The starting design was a 93-residue minibinder that laid its β-sheet across a helix of the target, while its own first helix reached toward the target's strands. The target was a polymerase nucleotidyl transferase domain-containing protein from unclassified Planctomycetota, possibly just one domain of it. All structures and binding outcomes here came from computation, not experiment.

Target sequence: MPVRSTGSADMQMSAEEHDALSRVAQALRDRFGAKEVILYGSAARGQLDEESDIDLLVVLPRMDWEIQKQIIGVCFEAQLVCGRVFSATCFTTQEMASSPLRSSPLVLAARREGQDL

Starting binder sequence: QEVTAEIKLTARDVEKLRATRPGSAVQLRARVNLDGRRYRAAVLLADDEDDPPPFVARNVRARAGDRLRARGRVLRENDRSDDVYVEARLINQ

Backbone model:
Amino acid sequence: MPVRSTGSADMQMSAEEHDALSRVAQALRDRFGAKEVILYGSAARGQLDEESDIDLLVVLPRMDWEIQKQIIGVCFEAQLVCGRVFSATCFTTQEMASSPLRSSPLVLAARREGQDL
Amino acid sequence: QEVTAEIKLTARDVEKLRATRPGSAVQLRARVNLDGRRYRAAVLLADDEDDPPPFVARNVRARAGDRLRARGRVLRENDRSDDVYVEARLINQ
Repeated sequence: MPVRSTGSADMQMSAEEHDALSRVAQALRDRFGAKEVILYGSAARGQLDEESDIDLLVVLPRMDWEIQKQIIGVCFEAQLVCGRVFSATCFTTQEMASSPLRSSPLVLAARREGQDL
Repeated sequence: QEVTAEIKLTARDVEKLRATRPGSAVQLRARVNLDGRRYRAAVLLADDEDDPPPFVARNVRARAGDRLRARGRVLRENDRSDDVYVEARLINQ
């Protein structure tokens, strides 16, 4: 039973949004070495509405302020193309190995319900 | 150029804040005034300094509906809409 496929045309990602998502995920892997790019939240549950962001959980080997700003830029370019806000919440591989944050409700939900891209 | 961002936290924003460690930043939605016009903004919320520690995991006891104000600068503008991206830090009351 496909839970995430029940959306009407009004509640599904458009072809443009899917293309933009694919490009964002590719950029995160290619430019920033992302090890995981997980789509979660309302988009992953098939419950996207006009006010919803496309939510990504990103795991990468290194994070600093400059990398964070560049990732924001990638999301902004996707927004220019498809009109939808992309939101990336980033963790390092070290944090996923050893930080209590790896057990936060957000991370647990993304791991349980998310789609690794 | 300096702007002030007004943030009203959603439940999703609270989840993001709770998942963000000290030394990291969080992206939230906000409204900003720029040159006399209000814009929708995506705000990269960080601490007082360009590098750690950010406030968000240390002291935020946020609930949905809470209001925050941040001061910062525009990183990017969207030519085709009223959206901007802002780098900012919280303002003490």

The binder's Ala25, Leu44, Ala46 and Glu87 gathered around target Trp65, and its Tyr85 covered target Ile72 and Phe76. Binder Arg12, Arg21, Arg29 and Arg76 formed salt bridges with target Asp55, Glu95, Asp53 and Glu77, respectively. Every mutation was made in the binder, on the running best, initially this design.

Trial 1 made p.Thr4Asp/p.Asn78Gly/p.Tyr85Arg. Thr4 had no steady partner, Asn78 rested on target Leu80, and Tyr85 lay over target Ile72 and Phe76. The variant was about as likely to bind as the start, by the model. Gly78 only grazed Leu80 and Arg85 kept just Phe76, losses perhaps offset by a new salt bridge from binder Arg40 to target Glu51.

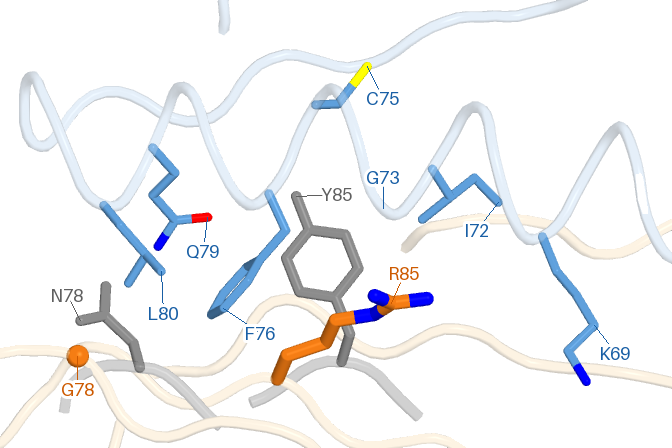
The p.Tyr85Arg and p.Asn78Gly sites near target Ile72, Phe76 and Leu80, with old side chains gray, new ones orange and target residues blue. Dashes in these pictures mark polar contacts in a single prediction; the text counts only contacts that most of the models share.

Trial 2 introduced p.Arg18Tyr/p.Asp51Asn/p.Asp83Pro. Arg18 had brushed target Leu101, Asp83 had skimmed target Phe76 and Gln79, and Asp51 had no lasting contact. Predicted stability was essentially unchanged. Pro83 settled against target Val85, but binder Arg29 stopped packing there and binder Gln27 left target Ile72, suggesting an even trade.

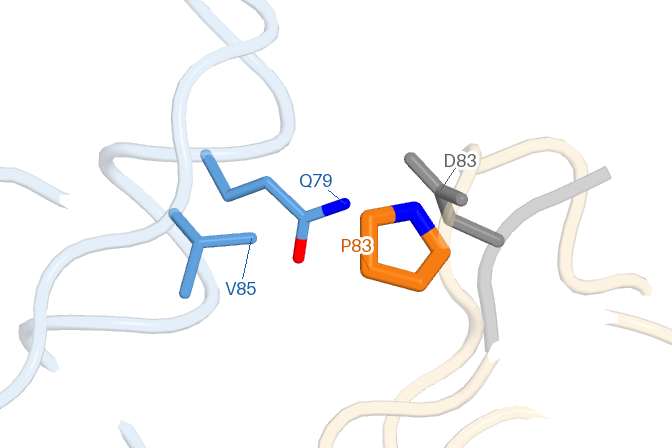
The p.Asp83Pro site beside target Gln79 and Val85, with the old binder laid onto the new pose.

In trial 3, p.Asn78Val alone replaced the strand residue lying against target Leu80. By the model, binding was neither more nor less likely. Valine met the same leucine, so a more hydrophobic side chain apparently added little.

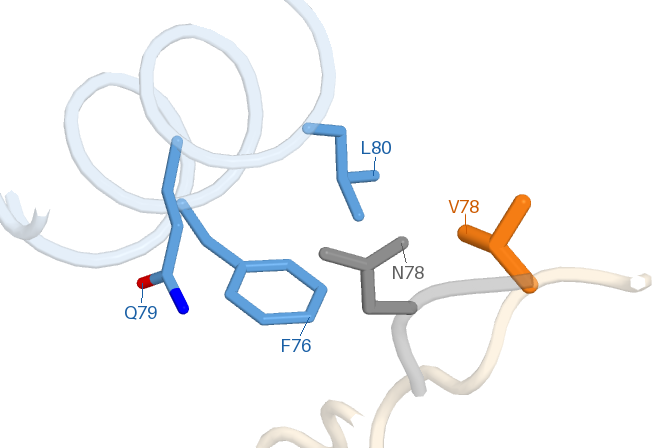
The p.Asn78Val site with target Phe76, Gln79 and Leu80.

Trial 4 combined p.Lys16Tyr/p.Thr20Ile/p.Asn78Thr. Lys16 had hydrogen-bonded from the binder's helix to target Ser87, Thr20 had no steady partner, and Asn78 touched target Leu80. This design was less likely to bind, by the model. It could not be placed reliably on the target, so losing the lysine's bond remained only a possible cause.

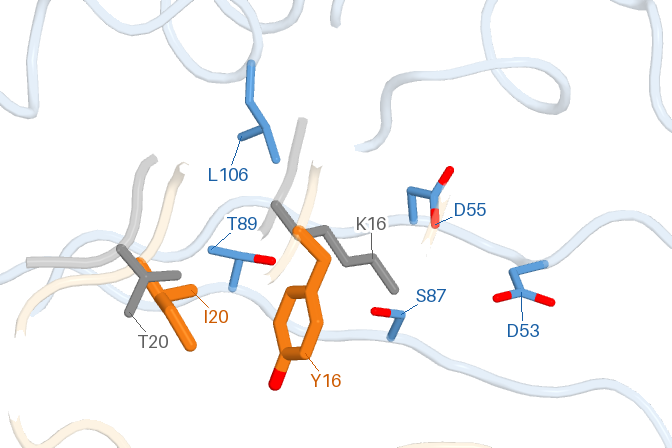
The p.Lys16Tyr and p.Thr20Ile sites with target Asp55, Ser87, Thr89 and Leu106.

Trial 5 tested p.Ala19Gly/p.Arg21Lys/p.Tyr85Ile. On the target, Ala19 had contacted Leu106, Arg21 both Glu95 and Leu101, and Tyr85 both Ile72 and Phe76. The set was predicted to leave the complex about as stable as before. Gly19 made only glancing contacts, while Lys21 kept the Glu95 salt bridge and Ile85 kept Phe76. New packing between binder Ala25 and target Gln68 may have compensated.

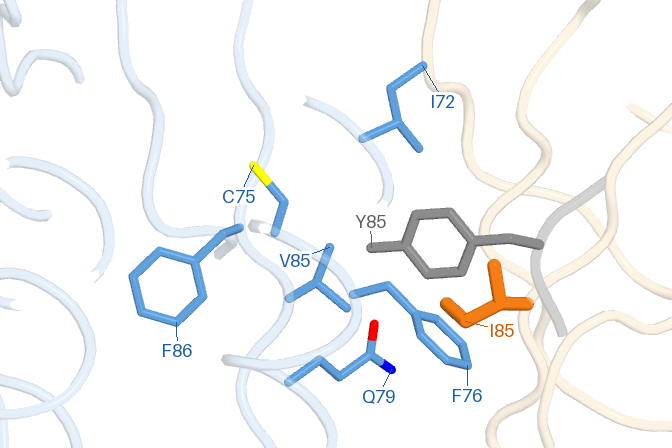
The p.Tyr85Ile site with target Ile72, Phe76 and Gln79.

Trial 6, p.Thr20Ala, trimmed a loop residue with no consistent target contact. The modelled likelihood of binding hardly moved. Ala20 also found no partner, although binder Arg21 gained a hydrogen bond to the backbone of target Cys90. The starting design remained the running best.

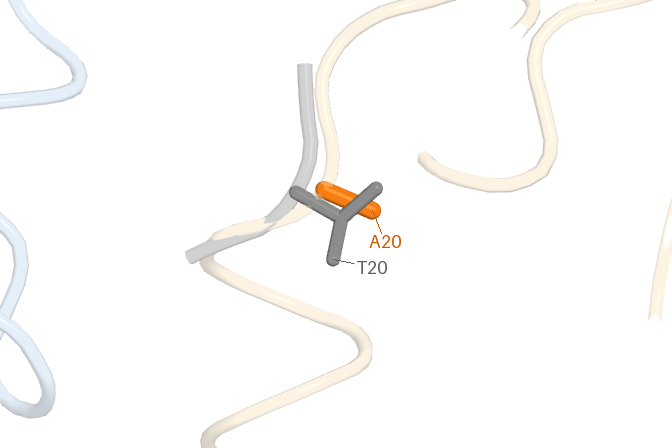
The p.Thr20Ala site, with no target residue close enough to draw.

Trial 7 made p.Arg12Lys/p.Ser24Gln/p.Asn78Ser. Arg12 had paired with target Asp55, Ser24 sat in a loop without a steady partner, and Asn78 leaned on target Leu80. Together they were predicted to stabilize the complex greatly, and this became the running best. Lys12 kept the salt bridge and also packed against Asp55, Gln24 hydrogen-bonded to the backbone of target Cys90, and Ser78 stayed on Leu80.

Elsewhere, binder Gln27 gained a hydrogen bond to the backbone of target Ala88, and binder Tyr85 bonded to the backbone of target Lys69 and lay against Gly73, though binder Leu44 left target Ile72. Backbone groups have little freedom to adjust, so these bonds suggested a more exact fit. No single mutation could be credited.

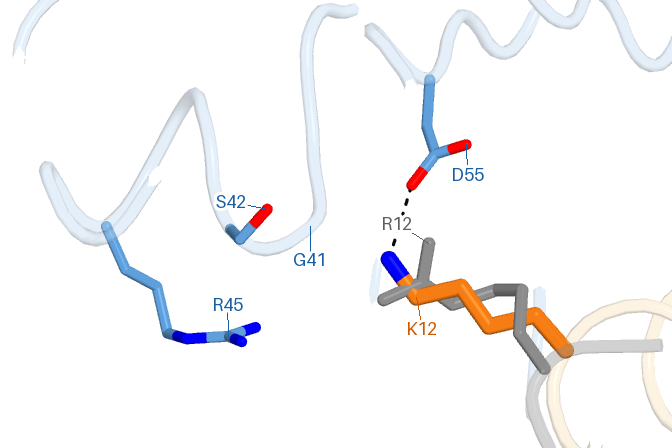
The p.Arg12Lys site with target Ser42, Arg45 and Asp55.

In trial 8, p.Val26Ile enlarged a strand residue that had only grazed target Gln68. Binding became less likely, by the model. Ile26 brushed target Ile72 instead, and neighbouring binder Gln27 lost its bond to target Ala88. The added bulk may have nudged the strand out of position.

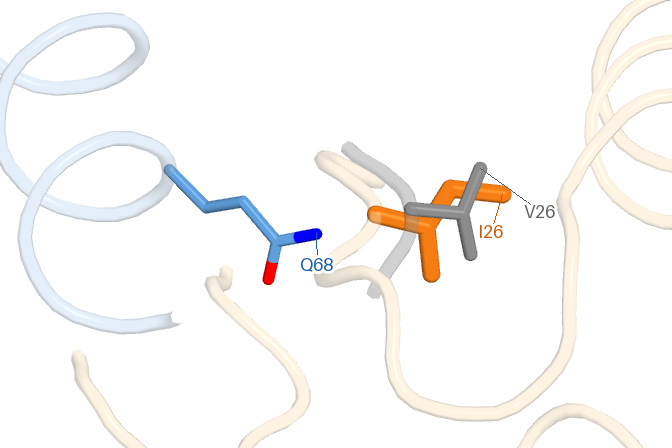
The p.Val26Ile site beside target Gln68.

Trial 9 applied p.Tyr85Ile alone. The tyrosine now spanned target Ile72, Gly73 and Phe76 and bonded to the Lys69 backbone. The mutation was predicted to destabilize the complex severely. Isoleucine retained Ile72 and Phe76 but had no hydroxyl for that bond, and the binder also lost its hold on target Ala88 and Leu80. Replacements here had been tolerated in trials 1 and 5, perhaps because the tyrosine had not yet formed its hydrogen bond, or because accompanying mutations masked the cost.

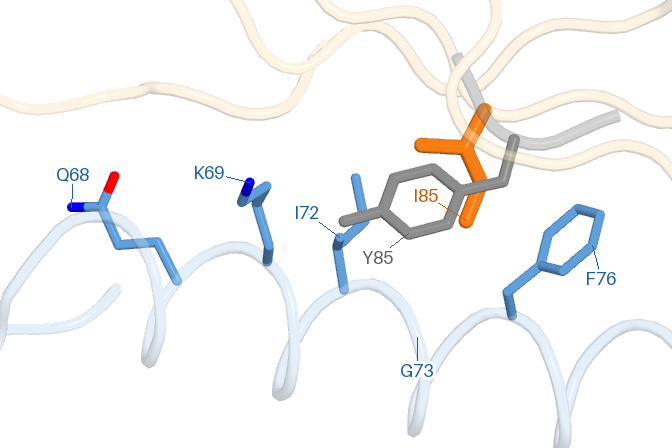
The p.Tyr85Ile site with target Lys69, Ile72, Gly73 and Phe76.

Trial 10, p.Arg73Glu, reversed a positive charge lying close to the likewise positive target Lys69. By the model, the result was far less likely to bind. Glu73 formed no salt bridge or other steady contact, binder Leu75 came off Lys69, and the links from binder Gln27 and Ser78 to target Ala88 and Leu80 disappeared. The arginine may have supported the local arrangement despite the apparent repulsion.

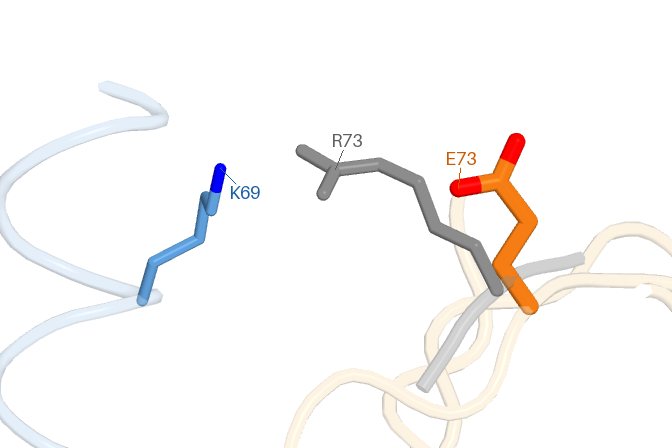
The p.Arg73Glu site beside target Lys69.

In trial 11, p.Arg21Val replaced the loop arginine paired with target Glu95. The change was predicted to destabilize the complex. Val21 nestled against target Phe91, Glu95 and Leu101, but the salt bridge went, along with the same contacts lost elsewhere in trial 10. Since lysine had been tolerated in trial 5, positive charge seemed more useful here than hydrophobic packing.

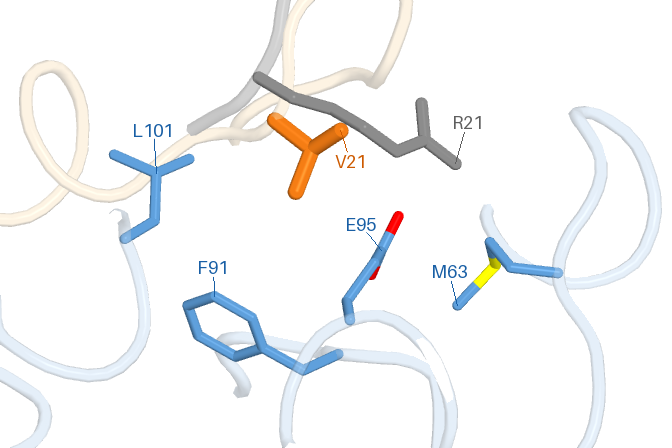
The p.Arg21Val site with target Phe91, Glu95 and Leu101.

Trial 12 combined p.Glu15Tyr/p.Arg29Glu/p.Val84Ala. Glu15 and Val84 had lightly touched target Leu106 and Phe76, respectively, while Arg29 paired with target Asp53 and lay against Val85. The combination made binding less likely, by the model. Tyr15 took over Leu106 from binder Ala19, which shifted to target Phe91, and Glu29 had no steady contact. Putting an acid opposite Asp53 was a plausible cause, though not an isolated one.

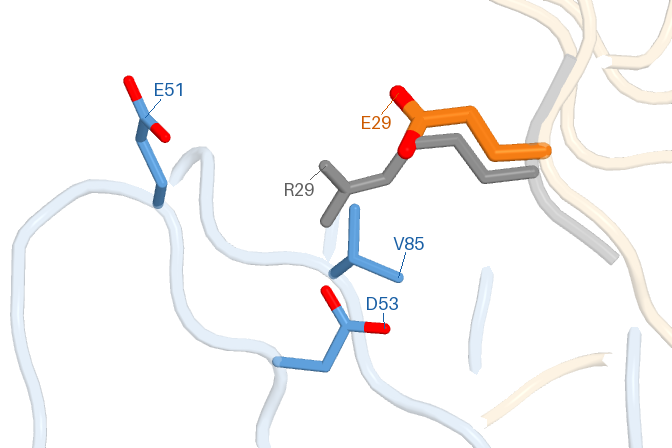
The p.Arg29Glu site with target Glu51, Asp53 and Val85.

Trial 13, p.Glu87Thr, shortened a residue that lay against target Trp65 and formed a salt bridge with Lys69. A large destabilization of the complex was predicted. Thr87 held neither partner, probably lacking both the reach and the charge. Binder Gln27 and Arg40 also lost their bonds to the target backbone at Ala88 and Gly83.

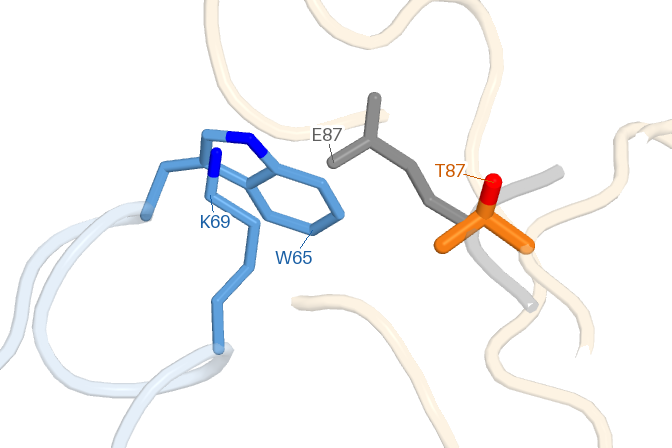
The p.Glu87Thr site with target Trp65 and Lys69.

Trial 14 made p.Val84Ala alone, at a strand position in marginal contact with target Phe76. This design was more likely to bind, by the model, and became the running best. Ala84 touched Phe76 just as lightly, so the contacts did not explain the gain. The result did suggest that the other mutations had caused the setback in trial 12.

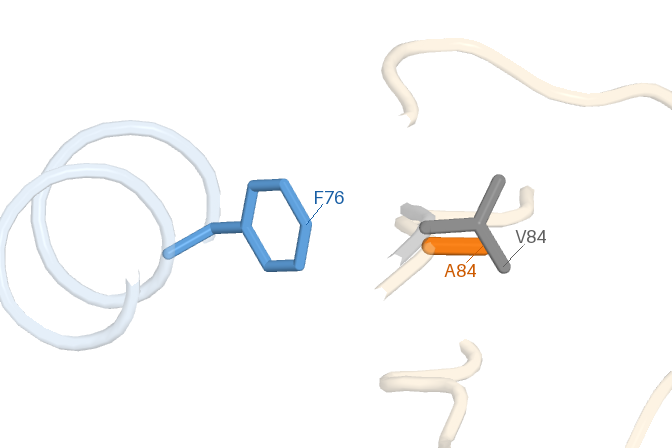
The p.Val84Ala site beside target Phe76.

Trial 15 introduced p.Arg18Phe/p.Ala19Val/p.Ala25Gln. Arg18 had skimmed target Leu101, Ala19 rested on target Leu106, and Ala25 met target Trp65 while its backbone bonded to target Gln68. The set was predicted to destabilize the complex sharply. Phe18 remained peripheral, Val19 added target Phe91 and Leu101, and Gln25 added a bond to the Trp65 backbone. However, binder Gln27, Arg40 and Leu44 lost contacts with target Ala88, Val85 and Gln68, respectively. The larger side chains may have gained local contacts at the expense of overall fit.

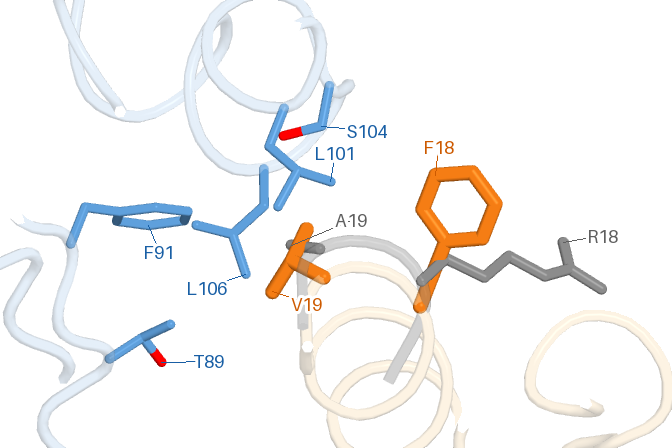
The p.Ala19Val and p.Arg18Phe sites with target Phe91, Leu101 and Leu106.

In trial 16, p.Ala5Val changed a first-strand residue with no steady target partner. Binding was about equally likely, by the model, and the mutation was not kept. Val5 stayed out of the interface, and new packing of binder Ala19 against target Phe91 brought no evident benefit.

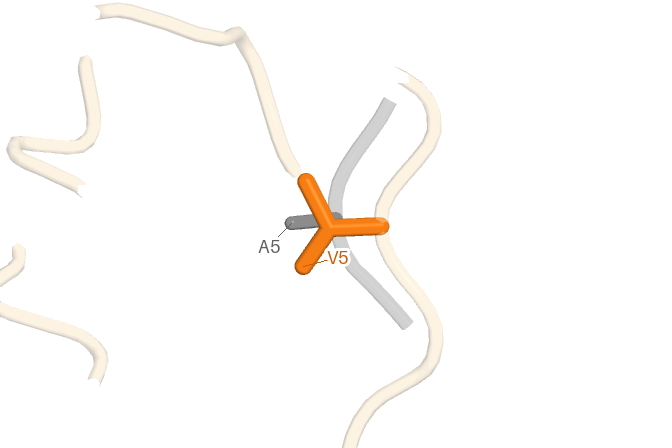
The p.Ala5Val site, with no target residue near enough to show.

The best design overall came from trial 14 and carried p.Arg12Lys/p.Ser24Gln/p.Asn78Ser/p.Val84Ala. It was far more likely to bind than the start, by the model, and its interface was predicted with confidence.

Final binder sequence: QEVTAEIKLTAKDVEKLRATRPGQAVQLRARVNLDGRRYRAAVLLADDEDDPPPFVARNVRARAGDRLRARGRVLRESDRSDDAYVEARLINQ

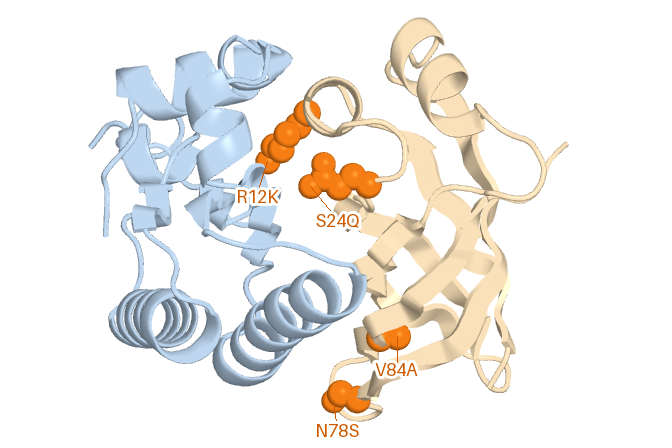
The whole final complex, with the target pale blue, the binder pale orange and side chains that differ from the start as orange spheres.

The predictions favored a binder that covered the target helix from Trp65 to Leu80 and secured that packing with polar contacts. Single mutations gave the strongest support to binder Tyr85, with its ring and hydroxyl, Glu87, long enough to reach target Trp65 and pair with Lys69, and Arg73, despite its like-charged neighbour. Positive side chains at binder positions 12, 21, 29 and 76 matched the target's acids. Binder Lys16 and Gln27 supplied hydrogen bonds to the target's strands, and Gln27's bond to target Ala88 vanished in most later setbacks.

The predictions also favored alanine at binder position 84, and Lys12, Gln24 and Ser78 as a set, although Gln24's bond was not among the final design's contacts. They argued against removing the binder's salt bridges, enlarging its Val26, or adding bulk at Ala19 and Ala25 together, even where new local contacts appeared.